User: The target is a bacterial N-acetyltransferase domain-containing protein, possibly just one domain of it.

Target sequence: MLSDDLIYLRKLEATDLERAWVWINDPGVYLKIGSQVPVSKSAQLKWFERTDQSADKIILAICIKESDAHVGNVSLDSIENRHRTARLSIFVGDTEQRGKSIGSRAIRLLADYAFNFLNLNRVWCKATSGDHQIIHFYESLGFKIEGVMRQHEYIDGNYVDKMIFGLLKDELEQ

Starting minibinder, 63 residues: MSEAAQGAVFIALSILDPGDVDEEELQFAKAVLQRAREEDPDSINADQLESYVRESERRLAAQ

Here is the predicted structure of the unmutated complex.
């Protein structure tokens, strides 16, 4: 099992999707989003089944051991066994972003799994640029900056860059 | 933002693939984003979802 002393990673389950579906279809939400009906439940279940059986994508929930609270997701996708590479993505809850250890713990767990169980050589990620804290966060895990996608995103009225970070097998730091 | 809203945002981020846009997945993500903004206009997780949604919209429009 992918875990440390504070968190564990588990597969995303159909019940996670069902809870999201129940929430978005709450009558209070329906009135707020106008007359449009949200996406059908069957389309979401089809996506879940396809992804759960996929060899090139792994999506894991980040959960707190003590409470089982679901506080983020971490994933590998674009898994290329020939090239021994994958893209790593992470999202942690707003509260957990202030207590920065959740994100780094989850990345260490998944990267270790990628390198030592999936036999990958490299993981890479994209992050919105411009904040020393984001750069420091990834560099403290051993990631190196590999490039900048200039004006890749339009956020809050401004174009922002997206940075590319890469991590090789022997570069993961504790 | 409530635990339910945060969970829905995590699901939408996992479902939506800007590199391979599915219109039904995009519609779900947009509905989640709208609702999440109503609960917490300043949510960082909603900012992340909005980024995915806007990139998906740009890619769909370019086809």

Where is the binding site?

Advisor: It spans helices and strands of the target. Binder helix 1 lies against target W23 and W47 and the strand residues N73 and F91. Helix 2 meets the target's helical surface around I24 and A43, and helix 3 reaches target F91 and D94. All structures and outcomes here are computed, not measured. Each variant is compared with the template, the best design so far.

User: What does A to I at position 4, in helix 1, do?

Advisor: Predicted binding is about the same, so the template stays. Both alanine and isoleucine rest against target W23, and the larger side chain finds no new partner. Elsewhere, binder F28 gains contact with target A20 and I24, while binder I11 loses target L12 and A20.

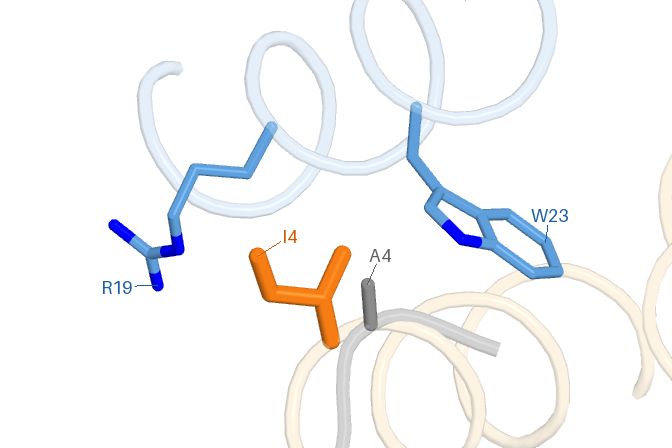
A to I at position 4, with the old side chain gray, the new one orange, and target R19 and W23 blue. The close-ups each come from a single predicted structure, whose polar contacts are dashed; a bond that most other predictions lack is treated as absent in the text.

User: How about A to L at position 5 with I to V at position 15, both in helix 1?

Advisor: This variant is predicted to bind more weakly. In the template, binder A5 touches target W23 and binder I15 touches target W47. Leucine might crowd one tryptophan, or valine fall short of the other, but the variant cannot be placed reliably enough to tell.

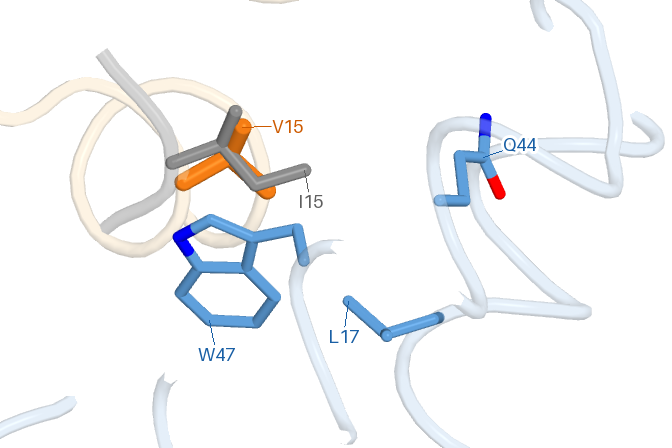
I to V at position 15, with target L17, Q44 and W47.

User: And A to P at position 31, in helix 2?

Advisor: The prediction is that it binds more weakly. Binder A31 sits against target I24. Proline lacks the backbone NH that a helix uses for hydrogen bonding, so it may distort this stretch, though there is no dependable pose to check.

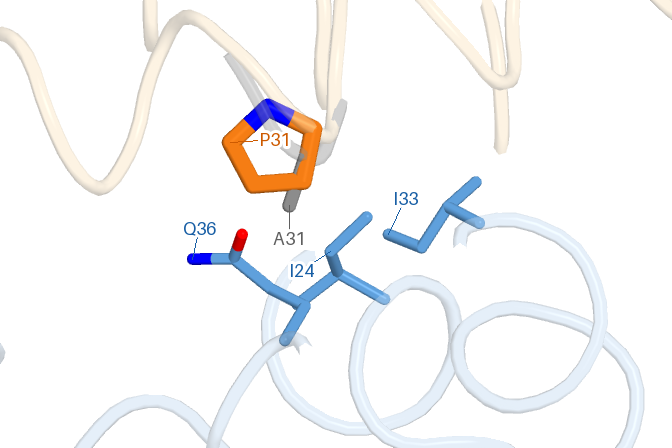
A to P at position 31, with target I24, I33 and Q36.

User: What about A to E at position 5 with S to L at position 14, in helix 1?

Advisor: The pair is predicted to bind far more weakly, and its placement is uncertain. Binder S14 touches target I59 and hydrogen-bonds to target N73, a bond leucine's side chain cannot make. Glutamate also brings a charge to the position beside target W23. Either change could be responsible.

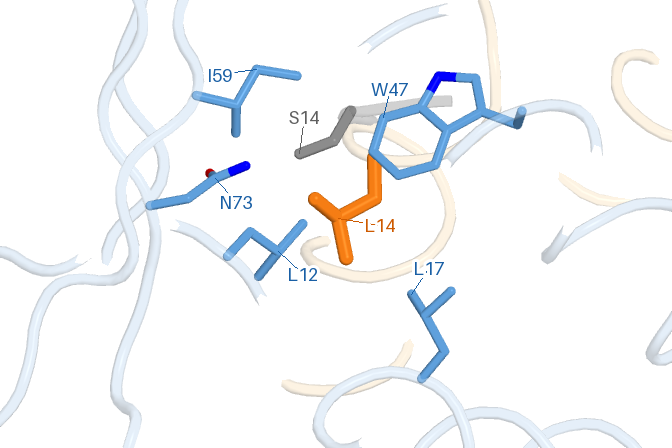
S to L at position 14, with target W47, I59 and N73.

User: In helix 3, what does S to R at position 51 do?

Advisor: It leaves predicted binding essentially unchanged and is not kept. Serine's hydrogen bond to target E153 gives way to arginine lying against target I155, apparently an even trade. Despite the opposite charges, no salt bridge to E153 appears.

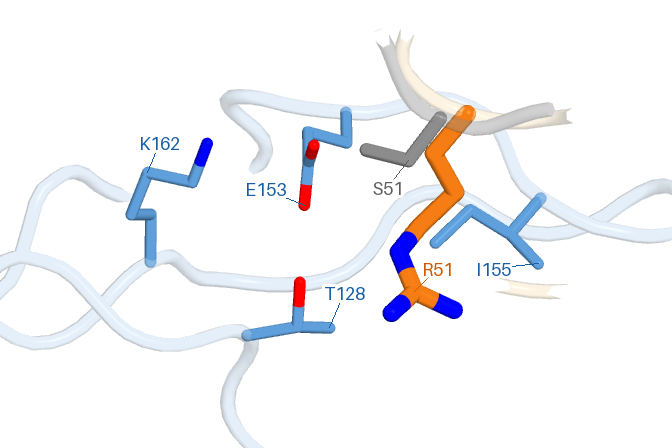
S to R at position 51, with target E153 and I155.

User: What happens with L to M at position 13, in helix 1?

Advisor: This variant is predicted to bind more tightly and becomes the template. Both side chains lean on target F91, but binder S14 now also touches target W47, and binder D17 gains a backbone hydrogen bond to target R87, while coming near the like-charged target D77. Flexible, unbranched methionine may let the helix settle better.

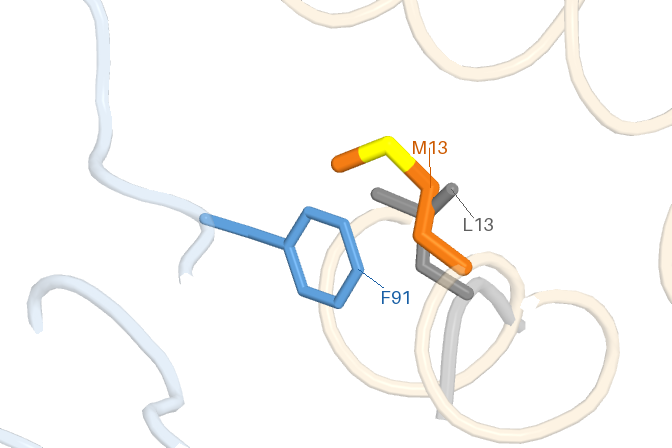
L to M at position 13, with target F91.

User: How about S to A at position 2, in the opening loop, with Q to L at position 34, in helix 2?

Advisor: Together they are predicted to bind more weakly. In the template, binder S2 only grazes target W23, as binder Q34 does target I33. Such marginal contacts do not explain the drop, and the variant has no trustworthy pose.

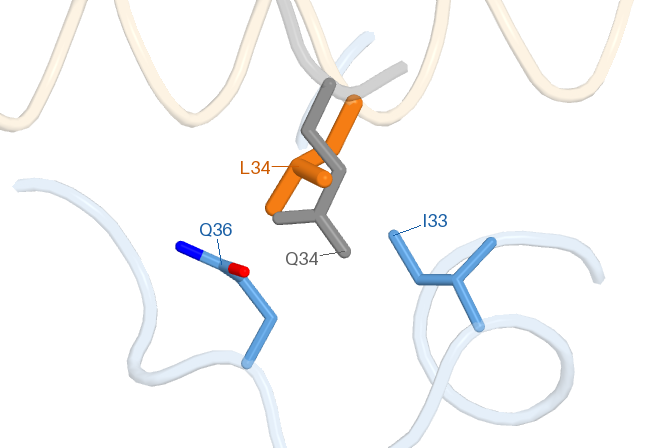
Q to L at position 34, with target I33 and Q36.

User: And A to I at position 5 with D to W at position 17, in helix 1?

Advisor: That design is predicted to bind far more weakly, with no clear position on the target. Although near target D77, binder D17 forms a salt bridge with target R87, hydrogen-bonds to S89 and touches F91. Replacing its carboxylate with a bulky ring plausibly disrupts this network, but isoleucine beside target W23 may contribute too.

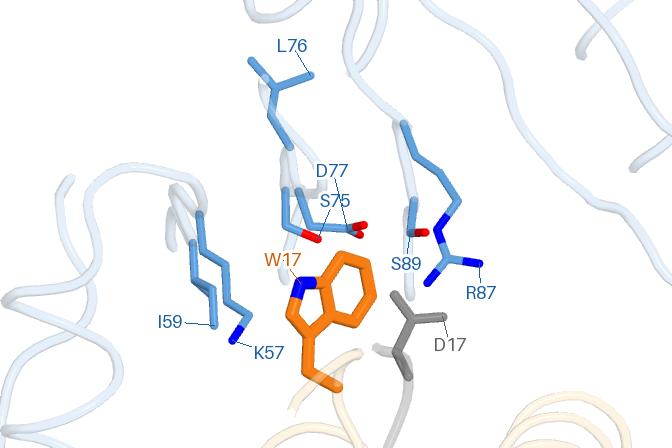
D to W at position 17, with target D77, R87 and S89.

User: What does F to H at position 10, in helix 1, do?

Advisor: With histidine, the binder is predicted to bind more weakly. Binder F10 covers target H70, V71, G72, F91, V92 and G93. A more polar ring may suit this glycine-containing, partly hydrophobic patch poorly, although the new pose is too uncertain to confirm that.

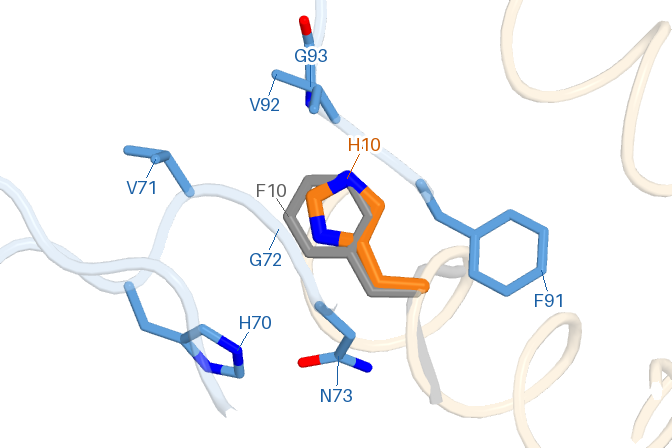
F to H at position 10, with target H70, V71, G72 and F91.

User: What about S to N at position 14?

Advisor: It is predicted to bind more tightly, so N14 joins M13 in the template. Asparagine keeps serine's hydrogen bond to target N73 and its contact with W47, and also reaches I59 and F91. A somewhat longer polar group seems to fill the space while still bonding. Binder E3 also gains a hydrogen bond to the backbone of target H70.

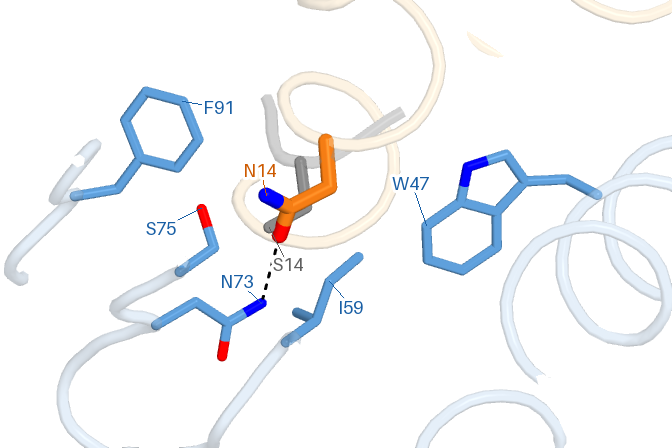
S to N at position 14, with target W47, I59, N73 and F91.

User: How does E to Y at position 25, in helix 2, fare?

Advisor: This variant is predicted to bind more weakly. Glutamate's salt bridge with target R50 disappears. Tyrosine lies against target A43 and W47 and hydrogen-bonds to the A43 backbone, which apparently does not repay the lost charge pair.

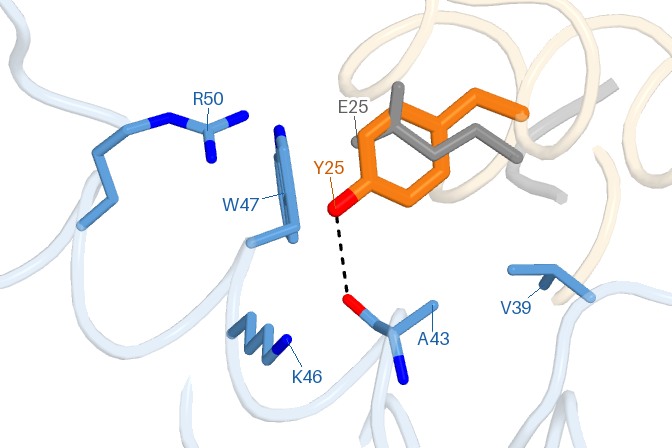
E to Y at position 25, with target A43, W47 and R50.

User: And P to M at position 18, at the end of helix 1, together with E to Y at position 25?

Advisor: The combination is predicted to bind more tightly, and both changes enter the template. Proline only brushes target K57, whereas methionine extends across K57, I59 and D77. Binder Y25 touches target A43, again giving up the R50 salt bridge. Since the tyrosine alone is unfavorable, the gain points to methionine, probably through its longer reach.

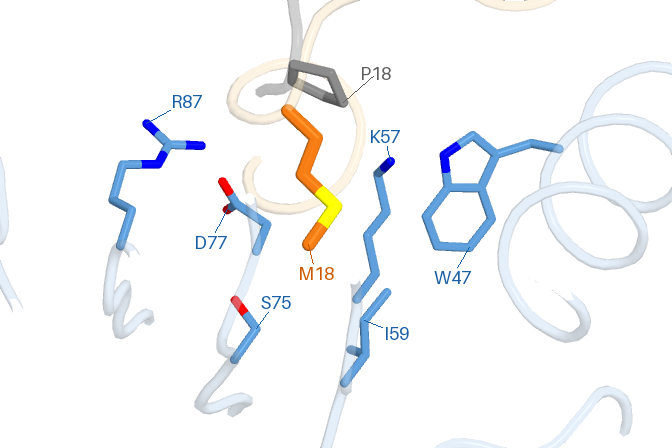
P to M at position 18, with target K57, I59 and D77.

User: What about R to W at position 35, in helix 2, with Q to D at position 48, in helix 3?

Advisor: This pair is predicted to bind far more weakly. Tryptophan keeps arginine's contacts with target W23 and I24 but loses V29, and binder A5 and A8 come away from W23, suggesting that the ring crowds that site. Aspartate loses glutamine's faint contact with target Q97. The two effects cannot be separated.

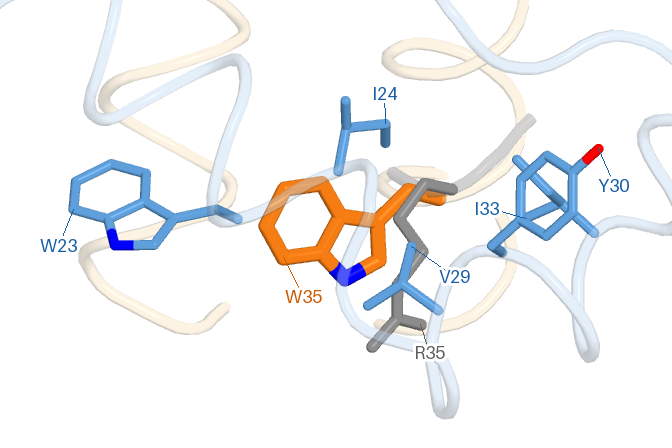
R to W at position 35, with target W23, I24 and V29.

User: How about A to E at position 5 with F to L at position 28, in helix 2?

Advisor: The result is predicted to bind more weakly. Glutamate stays against target W23 and adds a hydrogen bond to it. Binder F28 spans target I24, V39 and Q44, while leucine reaches only V39. That lost coverage is a plausible cause, though neither change is tested alone.

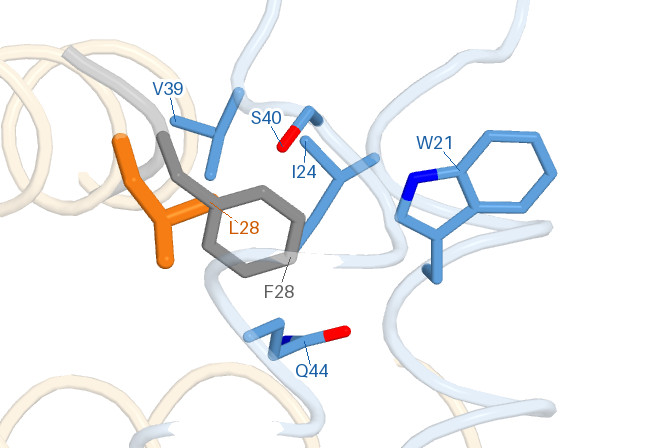
F to L at position 28, with target I24, V39 and Q44.

User: What happens with N to S at position 14 and Y to P at position 52, in helix 3?

Advisor: The prediction has it binding more weakly. In this template, binder N14 hydrogen-bonds to target N73 and S75 and touches F91, and serine keeps only the N73 bond. Proline gives up tyrosine's contact with target F91 and may bend helix 3. Both changes could loosen the hold around F91.

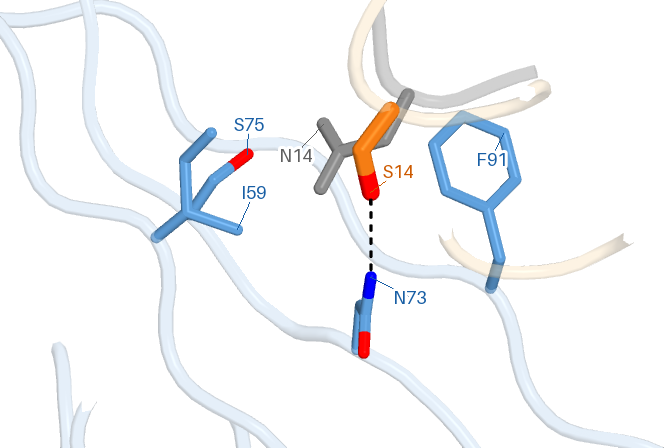
N to S at position 14, with target N73, S75 and F91.

User: And E to Q at position 55, in helix 3?

Advisor: It is predicted to bind about as tightly as the template, which stays. Glutamate has no consistent target partner here, while glutamine hydrogen-bonds to target E153. The bond may add little because water serves these polar groups about as well.

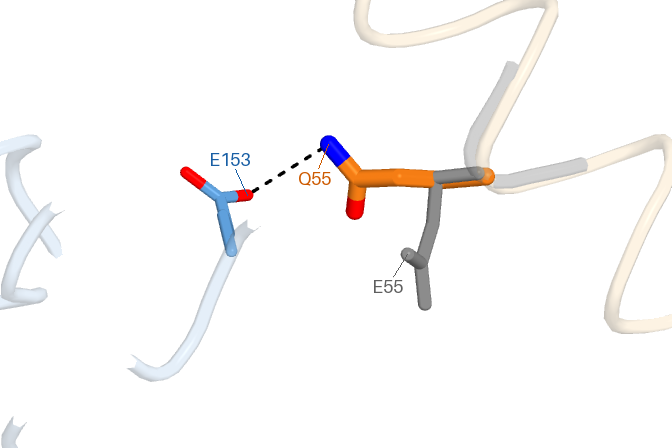
E to Q at position 55, with target E153.

User: What about F to I at position 10 with V to A at position 21, in the loop after helix 1?

Advisor: This variant is predicted to bind more tightly, and both changes carry forward. Isoleucine keeps target V71, G72 and N73, gives up H70 and F91, and adds G93, while binder I11 gains target L12. Neither residue at position 21 makes lasting target contact. Position 10 evidently accepts a nonaromatic hydrophobic side chain, but the gain belongs to the pair.

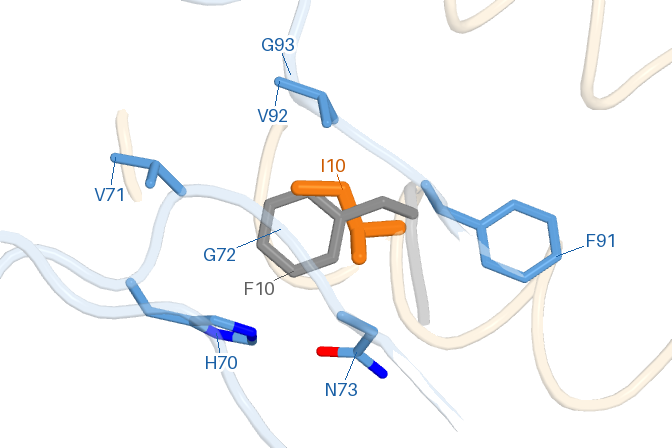
F to I at position 10, with target V71, G72, N73 and G93.

User: How about N to M at position 14 with N to S at position 45, in helix 3?

Advisor: These changes give a design predicted to bind far more weakly, in a shifted pose. Methionine touches target L12, W47, I59 and N73 but loses the hydrogen bonds to N73 and S75. Serine bonds to target D156 in place of asparagine's bonds to target D94 and the V92 backbone. Losing both polar anchors may explain the shift, though their shares are unknown.

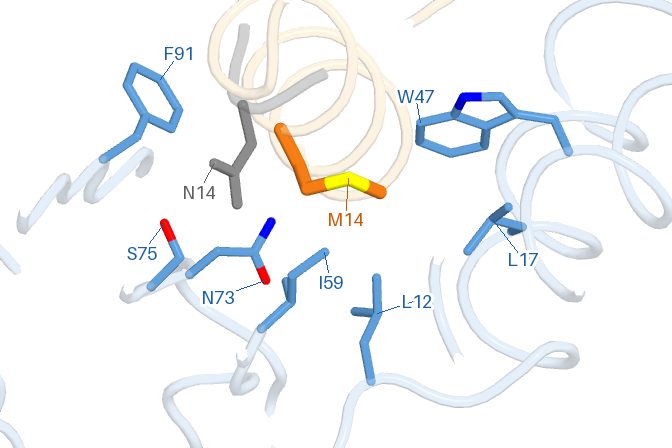
N to M at position 14, with target L12, W47, I59 and N73.

User: What does A to Y at position 5 do?

Advisor: It is predicted to bind more weakly, so alanine stays. Tyrosine meets target W23 just as alanine does, and binder I11 gains target L17. These contacts do not account for the decline.

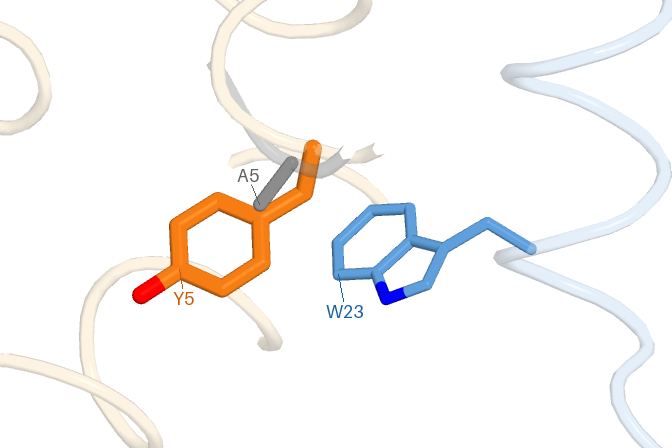
A to Y at position 5, with target W23.

User: Which design is best overall?

Advisor: The current template, which is predicted to bind far more tightly than the start. It carries F to I at position 10, L to M at position 13, S to N at position 14, P to M at position 18, V to A at position 21 and E to Y at position 25. Its interface is modelled with confidence.

Final sequence: MSEAAQGAVIIAMNILDMGDADEEYLQFAKAVLQRAREEDPDSINADQLESYVRESERRLAAQ

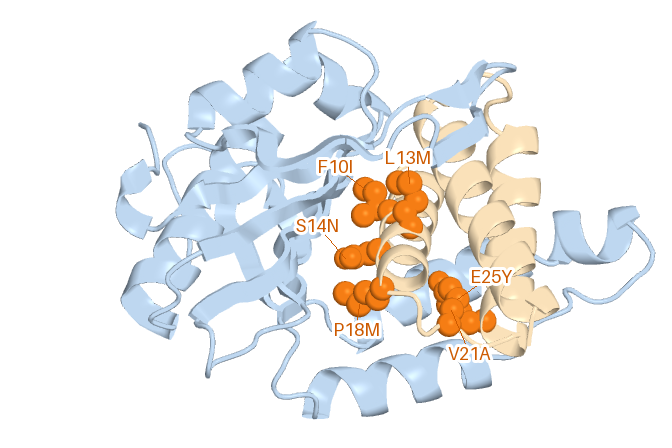
The final complex, with the target pale blue, the binder pale orange, and side chains that differ from the start as orange spheres.

User: What does this target want from a binder?

Advisor: The predictions favor a helix 1 that combines hydrophobic packing with well-placed polar groups. That means a nonpolar side chain at position 10 over target V71 and G72, methionine at 13 against target F91, and methionine at 18 reaching target K57 and I59. Between them, asparagine at 14 bonds to target N73 and S75, and aspartate at 17 pairs with target R87.

Around target W23, the favored design keeps small alanines at binder positions 4, 5 and 8 and arginine at 35. Position 4 tolerates isoleucine, but every variant enlarging position 5 is predicted to bind more weakly, with only tyrosine tested alone. Binder F28 covers target I24, V39 and Q44, binder N45 bonds to target V92 and D94, and binder Y52 meets target F91. Support for keeping residues 17, 28, 35, 45 and 52 comes from paired changes, so it is less certain.

The predictions argue against proline at helical position 31 and probably 52, histidine at 10, and probably nonpolar side chains at 14. Tyrosine at 25 is carried along with M18, but as a single choice the predictions favor glutamate there, paired with target R50.